# Reading a nanobody interface on a DUF982 protein

The starting design was a 126-residue nanobody set against a DUF982 domain-containing protein from Mesorhizobium, whose sequence here may be just one domain. Nothing described below was made or tested in a lab, so every structure and binding effect is a prediction.

Target: MTDRKSFDSPVKLQVGGDKTLRTVKSVEGACEVLIDWPHARRGPFYQSAREVVEAAIAGTATPQQAREAFAALAAHAGVIVDE

Starting nanobody: QVQLQESGGGLVQAGGSLTLSCAVSGLTVSSHTMGWFRQAPGKEREFVAAIGRIFGTTYYTDSVKGRFTISRDNAKNTVFLQMNSLKPEDTAVYYCAAIEPDRTYNYSDPSDYDYWGQGTQVTVSS

Predicted structure:
Amino acid sequence: MTDRKSFDSPVKLQVGGDKTLRTVKSVEGACEVLIDWPHARRGPFYQSAREVVEAAIAGTATPQQAREAFAALAAHAGVIVDE
Amino acid sequence: QVQLQESGGGLVQAGGSLTLSCAVSGLTVSSHTMGWFRQAPGKEREFVAAIGRIFGTTYYTDSVKGRFTISRDNAKNTVFLQMNSLKPEDTAVYYCAAIEPDRTYNYSDPSDYDYWGQGTQVTVSS
């Protein structure tokens, strides 16, 4: 396939005051979520997800490794939606 | 067609306040990370503030923290910059800008912004 940074399966989040469902399908999509992550919630799970997502952007980790780290953060933060 | 139009600039005494507005058409401000930049004569365009599209997290350059506040009104499709305790060093042309979503970017890097306004002059006299 042509998109080498796509996740095997999306990570679905429910975020924001309007509880909008957001579907994250790629490393770059995950990176954007982390860029906007609330400052007060940037603990160890955020730092770990940031490191793996950055590595996947750089090509030193796989998109699926980034998906796992990002999904763990989202689950820890209580914003993940199972489907 | 995307248009960003800044307004609210002008001449103000040091210690004063101004509110800049950025009226947007052709995109929805709540769907885009929005930023303010400024450029003083003889200087490069520099980052002032940004508001993220996902959580609404705000970012500021160090020299304006505690004095400036970025916000948006989604119903009016408008972004604001409230500037308090203005200093002569704040004198510049202020630009509103927007980033296309769903990619990585550096919110403080003007080259990562896809859409730009024409700018509004702010002059702070001592």

Numbering runs sequentially along each chain, without an antibody scheme. The nanobody sat across an acidic target helix, gripping it with two loops, CDR2 and CDR3. In CDR2, the backbone from I54 to T57 hydrogen-bonded to target D36, F55 lay against a nonpolar patch, and R53 formed a salt bridge with target E32. From CDR3, T104 and Y105 rested on target C31, E32 and I35.

Each candidate was built from the baseline, the best design up to that point, and compared with it.

## P101→V

Binder P101, in CDR3, only grazed target E32. With valine there, predicted affinity decreased sharply, and no reliable binding pose emerged. So slight a contact cannot explain the loss, but proline restricts the backbone and may have held the loop in shape.

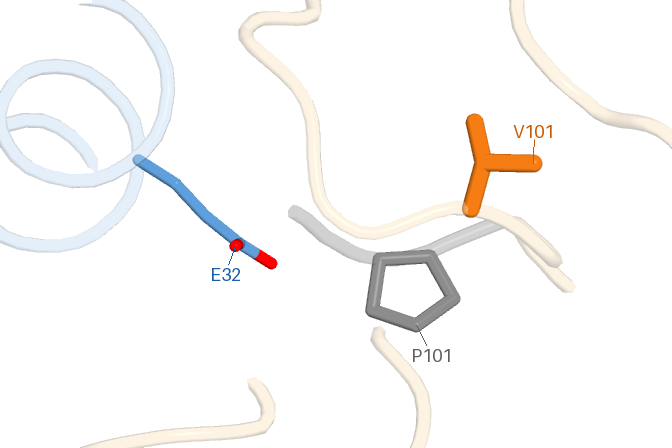
P101→V beside target E32, with the old side chain in gray, the new one in orange and target residues in blue. Here and below, any dashes link polar atoms that lie close in one sampled model; the description keeps to bonds found in a majority of the models.

## R103→S

Binder R103, also in CDR3, brushed target E28 and E32. Serine was predicted to weaken binding greatly, leaving the nanobody's placement uncertain. Arginine may have complemented the acidic helix even without a close salt bridge.

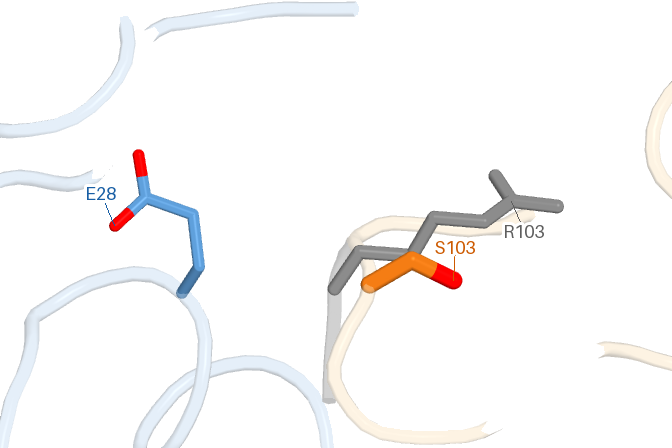
R103→S shown with target E28.

## Y105→R

The binder's Y105 lay against target E32 and I35 and hydrogen-bonded to E32. The predicted effect of arginine was negative.

The new side chain met target I57 instead. Binder T104 shifted from target C31 to E32, and binder R53 gained a backbone hydrogen bond to target D36. Those gains apparently did not make up for losing a broad ring on the helix.

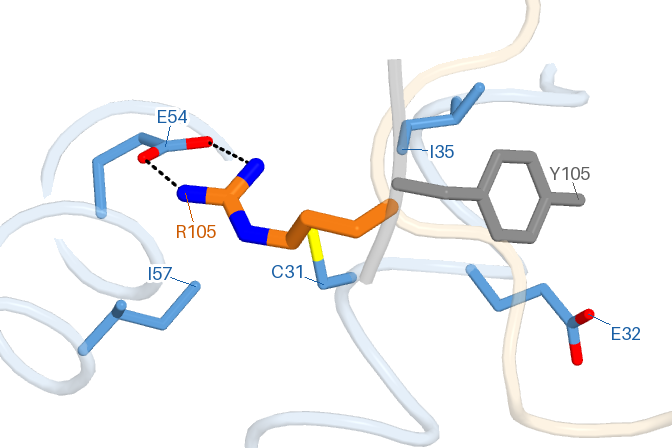
Y105→R among target C31, E32, I35, E54 and I57.

## F55→H + T57→E

Binder F55 nestled among target V15, V33, D36, W37 and P38, while binder T57 hydrogen-bonded to target D36 and touched H39. Changing both was expected to reduce affinity severely, and the complex could not be modelled with confidence.

Histidine is more polar than phenylalanine, and glutamate would put a negative charge beside target D36. Either could have hurt, and this candidate could not separate them.

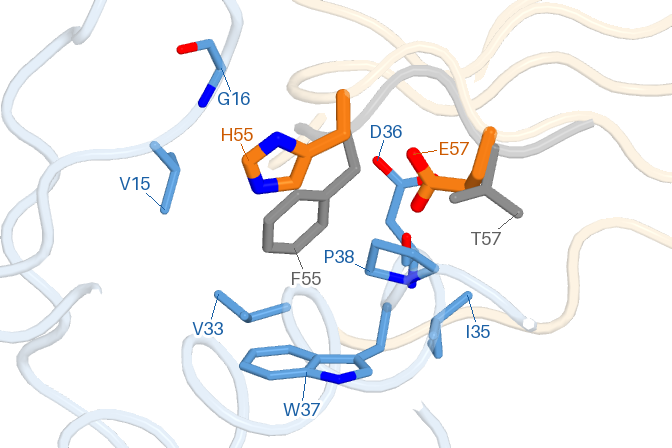
F55→H + T57→E laid onto the earlier pose, with target V15, V33, D36, W37 and P38.

## G56→R + P101→N

Binder G56 made a backbone hydrogen bond to target D36, and binder P101 lay at the edge of target E32. Predicted affinity fell steeply for the pair, with no dependable pose.

Removing the proline had already been costly on its own, so the arginine cannot be singled out. It may also have disturbed a CDR2 turn suited to glycine's flexibility.

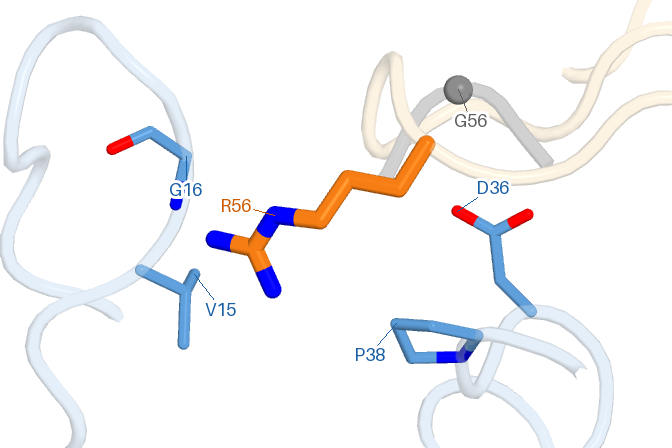
G56→R laid onto the earlier pose near target V15, G16, D36 and P38.

## F55→L

This candidate exchanged the binder ring lying on target V15, V33, W37 and P38 for leucine. The predicted effect was strongly negative, and no convincing pose was found. Since leucine is also nonpolar, the patch probably needed the size or flat face of phenylalanine as well.

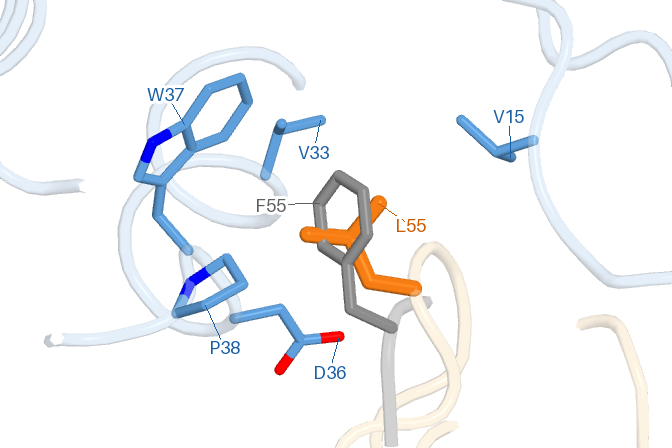
F55→L with target V15, V33, D36, W37 and P38.

## G52→Q + G56→A

Both binder glycines were near target D36, with G52 just skimming it and G56 bonding through its backbone. Replacing them was predicted to weaken binding substantially, and the pose became unreliable. Added side chains may have crowded or reshaped CDR2, though which substitution mattered is unknown.

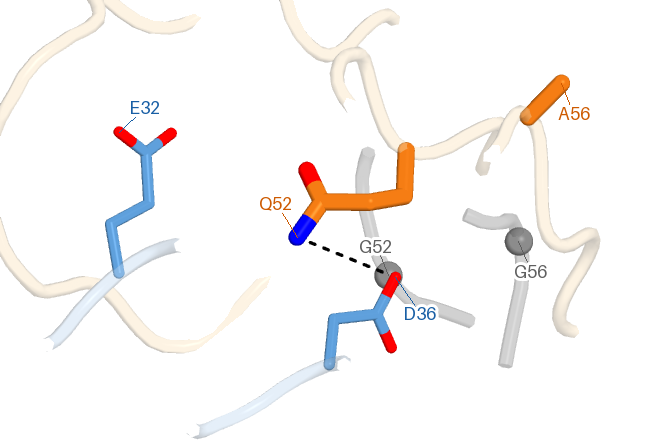
G52→Q + G56→A beside target E32 and D36.

## Y105→D

Aspartate took the place of the binder tyrosine covering target E32 and I35. A large decrease in predicted affinity followed, with no trustworthy pose. Like arginine, aspartate gave up the ring, and it also brought a negative charge toward target E32, which may explain why it fared worse.

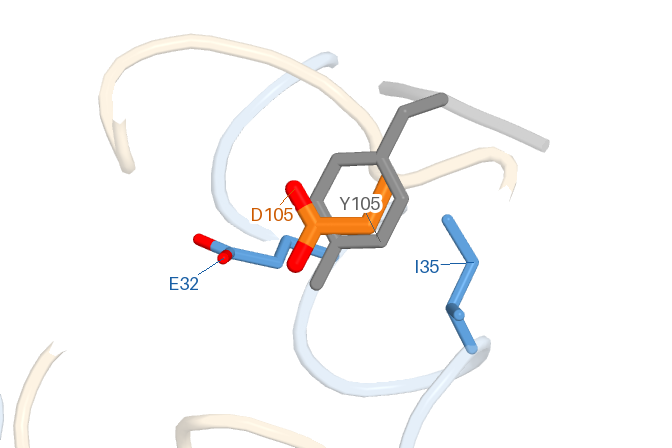
Y105→D laid onto the earlier pose at target E32 and I35.

## T57→F

Binder T57 sat against target D36 and H39, hydrogen-bonding to both the side chain and backbone of D36. Phenylalanine was expected to reduce affinity greatly, and the nanobody had no clear placement. The ring is bulky and lacks a hydroxyl, so the site may call for a small polar residue, which would fit the earlier glutamate result too.

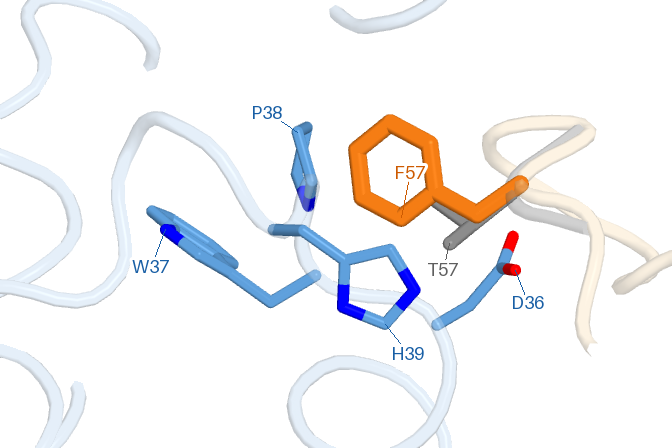
T57→F laid onto the earlier pose, with target D36, W37, P38 and H39.

## R103→T

Here threonine replaced the binder arginine on the fringe of target E28 and E32. Predicted affinity dropped a long way.

Threonine kept the same faint contacts, while binder Y105 lost its hydrogen bond to target E32. That hardly accounts for the size of the effect. As with serine, the missing positive charge or an altered loop shape could be responsible.

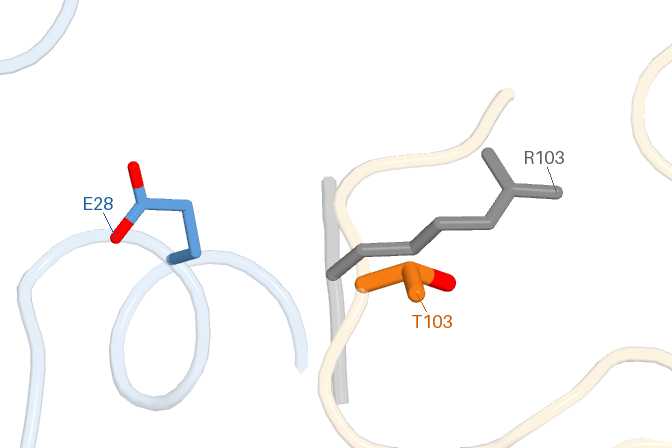
R103→T next to target E28.

## Y59→W

Binder Y59, in CDR2, touched target H39 and hydrogen-bonded to target R42 and the backbone of I35. With tryptophan, predicted affinity increased, and this candidate became the baseline.

The larger ring settled on target I35 and D36. The tyrosine's hydrogen bonds disappeared, as did the one from binder G56 to target D36. Covering the end of the helix was seemingly worth more than those polar links.

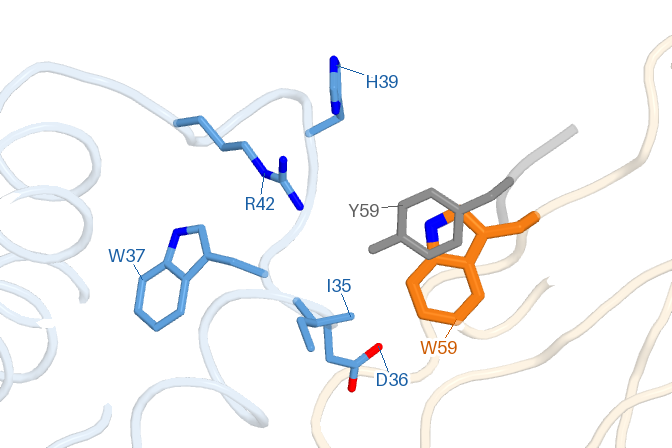
Y59→W among target I35, D36, W37, H39 and R42.

## D102→G + T104→Y

Binder D102 bonded to target E32 through its backbone, with the two negative side chains close together. Binder T104 rested on target C31. Together, the substitutions had a strongly negative predicted effect.

Glycine kept the backbone bond, and tyrosine reached target I35 as well as C31, so the contacts offered no explanation. A loosened loop or an oversized ring is possible, but neither substitution was tried alone.

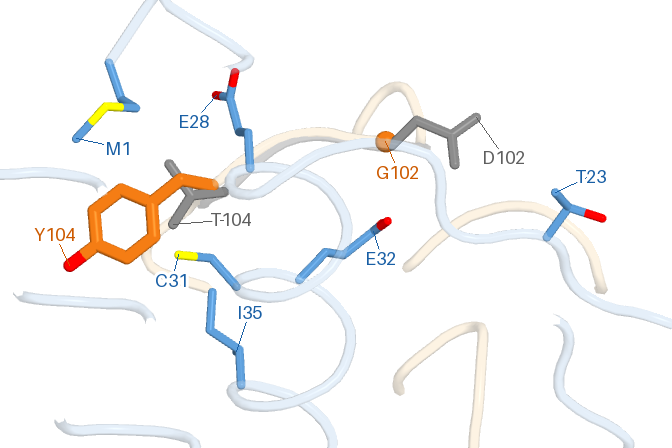
D102→G + T104→Y near target T23, E28, C31, E32 and I35.

## R53→Y

Binder R53 formed a salt bridge with target E32 but also lay near the positively charged target R22, to which its backbone bonded. Tyrosine left predicted affinity essentially unchanged, and the baseline kept arginine.

The ring lay against target R22 and E32 and hydrogen-bonded to E32, while the backbone at binder positions 53 and 56 gained bonds to target D36. These contacts and the relief of repulsion may have roughly offset the lost salt bridge.

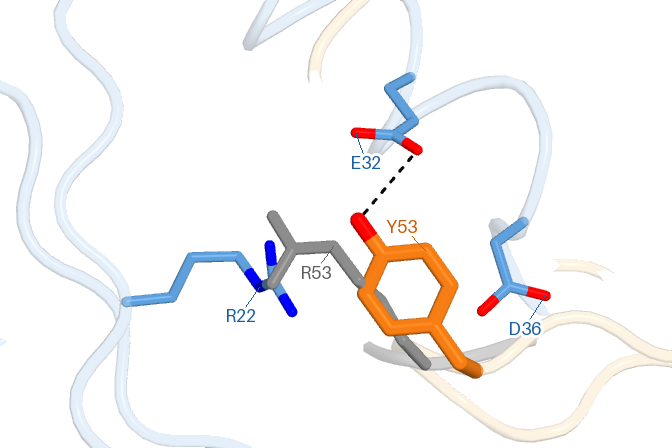
R53→Y with target R22, E32 and D36.

## P101→H

Histidine replaced the binder proline that lightly touched target E32. This was predicted to weaken binding considerably.

Histidine found no lasting contact, and binder W59 slid from target I35 and D36 to H39. A change that far away supported the idea that proline helped position the whole binding surface.

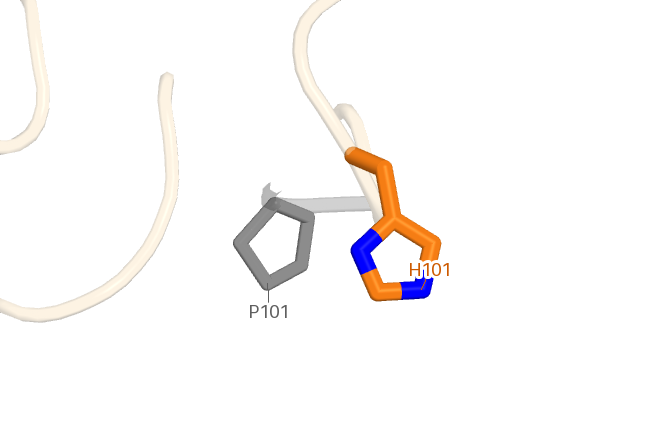
P101→H with the old binder laid onto the new pose and no target residue close enough to draw.

## F55→D

Binder F55, seated on the patch around target V15 and P38, became aspartate. Predicted affinity plunged, and no credible pose remained. The substitution removed the ring, as leucine had, and would also place a charge on nonpolar surface next to the acidic target D36.

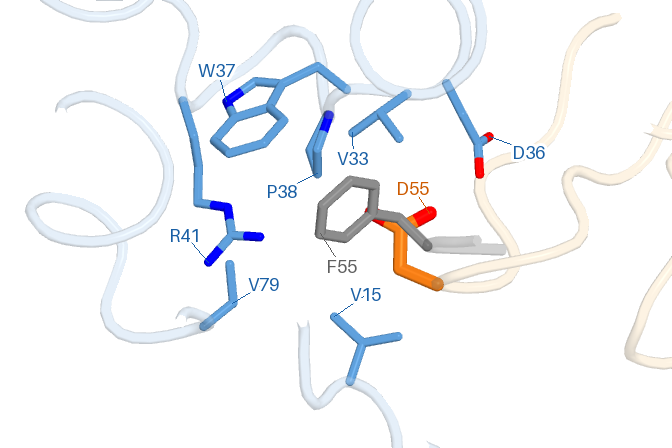
F55→D laid onto the earlier pose, with target V15, V33, D36, W37 and P38.

## Y105→P

In this baseline, binder Y105 still covered target E32 and I35, though without its hydrogen bond. Proline was expected to reduce affinity markedly.

It scarcely reached either residue. Binder Y107 came into contact with target I35, and binder W59 left I35 and D36 for H39. As with arginine and aspartate, losing the aromatic cover was the likely cost, perhaps compounded by a kinked backbone.

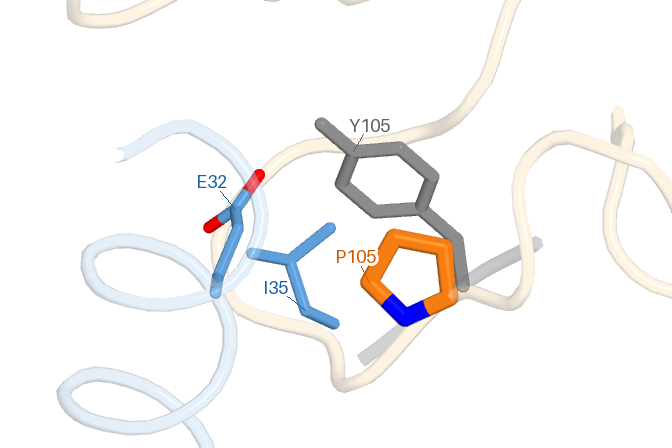
Y105→P beside target E32 and I35.

## S31→Y + D102→N

Binder S31, in CDR1, had no persistent contact with the target, and binder D102 held its negative charge near target E32. The pair was predicted to strengthen binding and was carried forward.

Tyrosine reached target T20 and R22, on a strand beside the helix. Asparagine kept the backbone bond to target E32 without the repulsion. Both changes plausibly helped, but their shares are unknown, and the earlier candidate containing D102→G showed that removing this charge did not guarantee a gain.

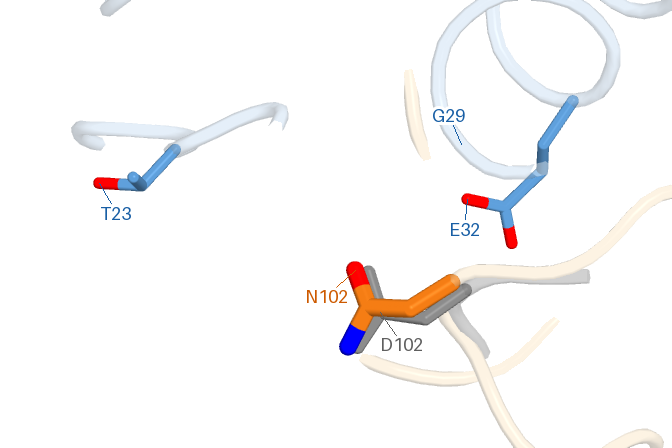
D102→N with target T23, G29 and E32.

## The final design

The best design combined S31→Y + Y59→W + D102→N. Its predicted affinity was far higher than the starting design's, and its interface was modelled with confidence.

Final nanobody: QVQLQESGGGLVQAGGSLTLSCAVSGLTVSYHTMGWFRQAPGKEREFVAAIGRIFGTTWYTDSVKGRFTISRDNAKNTVFLQMNSLKPEDTAVYYCAAIEPNRTYNYSDPSDYDYWGQGTQVTVSS

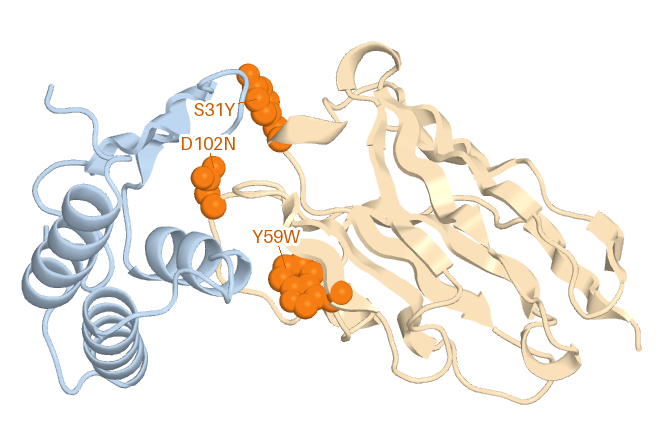
The final complex, with the target in pale blue, the binder in pale orange and the changed side chains as orange spheres.

## What this target wants from a binder

The predictions favor a compact CDR2 wrapped around target D36, with I54, F55 and T57 supplying backbone hydrogen bonds. Binder position 55 did best with phenylalanine on the target's V15, W37 and P38 patch, and position 57 with small, polar threonine. Glycines 52 and 56 look safest left alone, although they were only changed in pairs of substitutions.

Along the helix, the predictions favor broad aromatic side chains: binder W59 on target I35 and D36, and binder Y105 on target E32 and I35. Position 53 accepted arginine or tyrosine. Tyrosine at 31, reaching the target strand, and neutral asparagine at 102 were favored as a pair.

The predictions argue against acidic side chains facing target E32 or D36, bulk at binder position 57, and giving up the rings at 55 or 105. They also favor keeping binder P101 and R103, which hardly touched the target yet tolerated none of the replacements tried.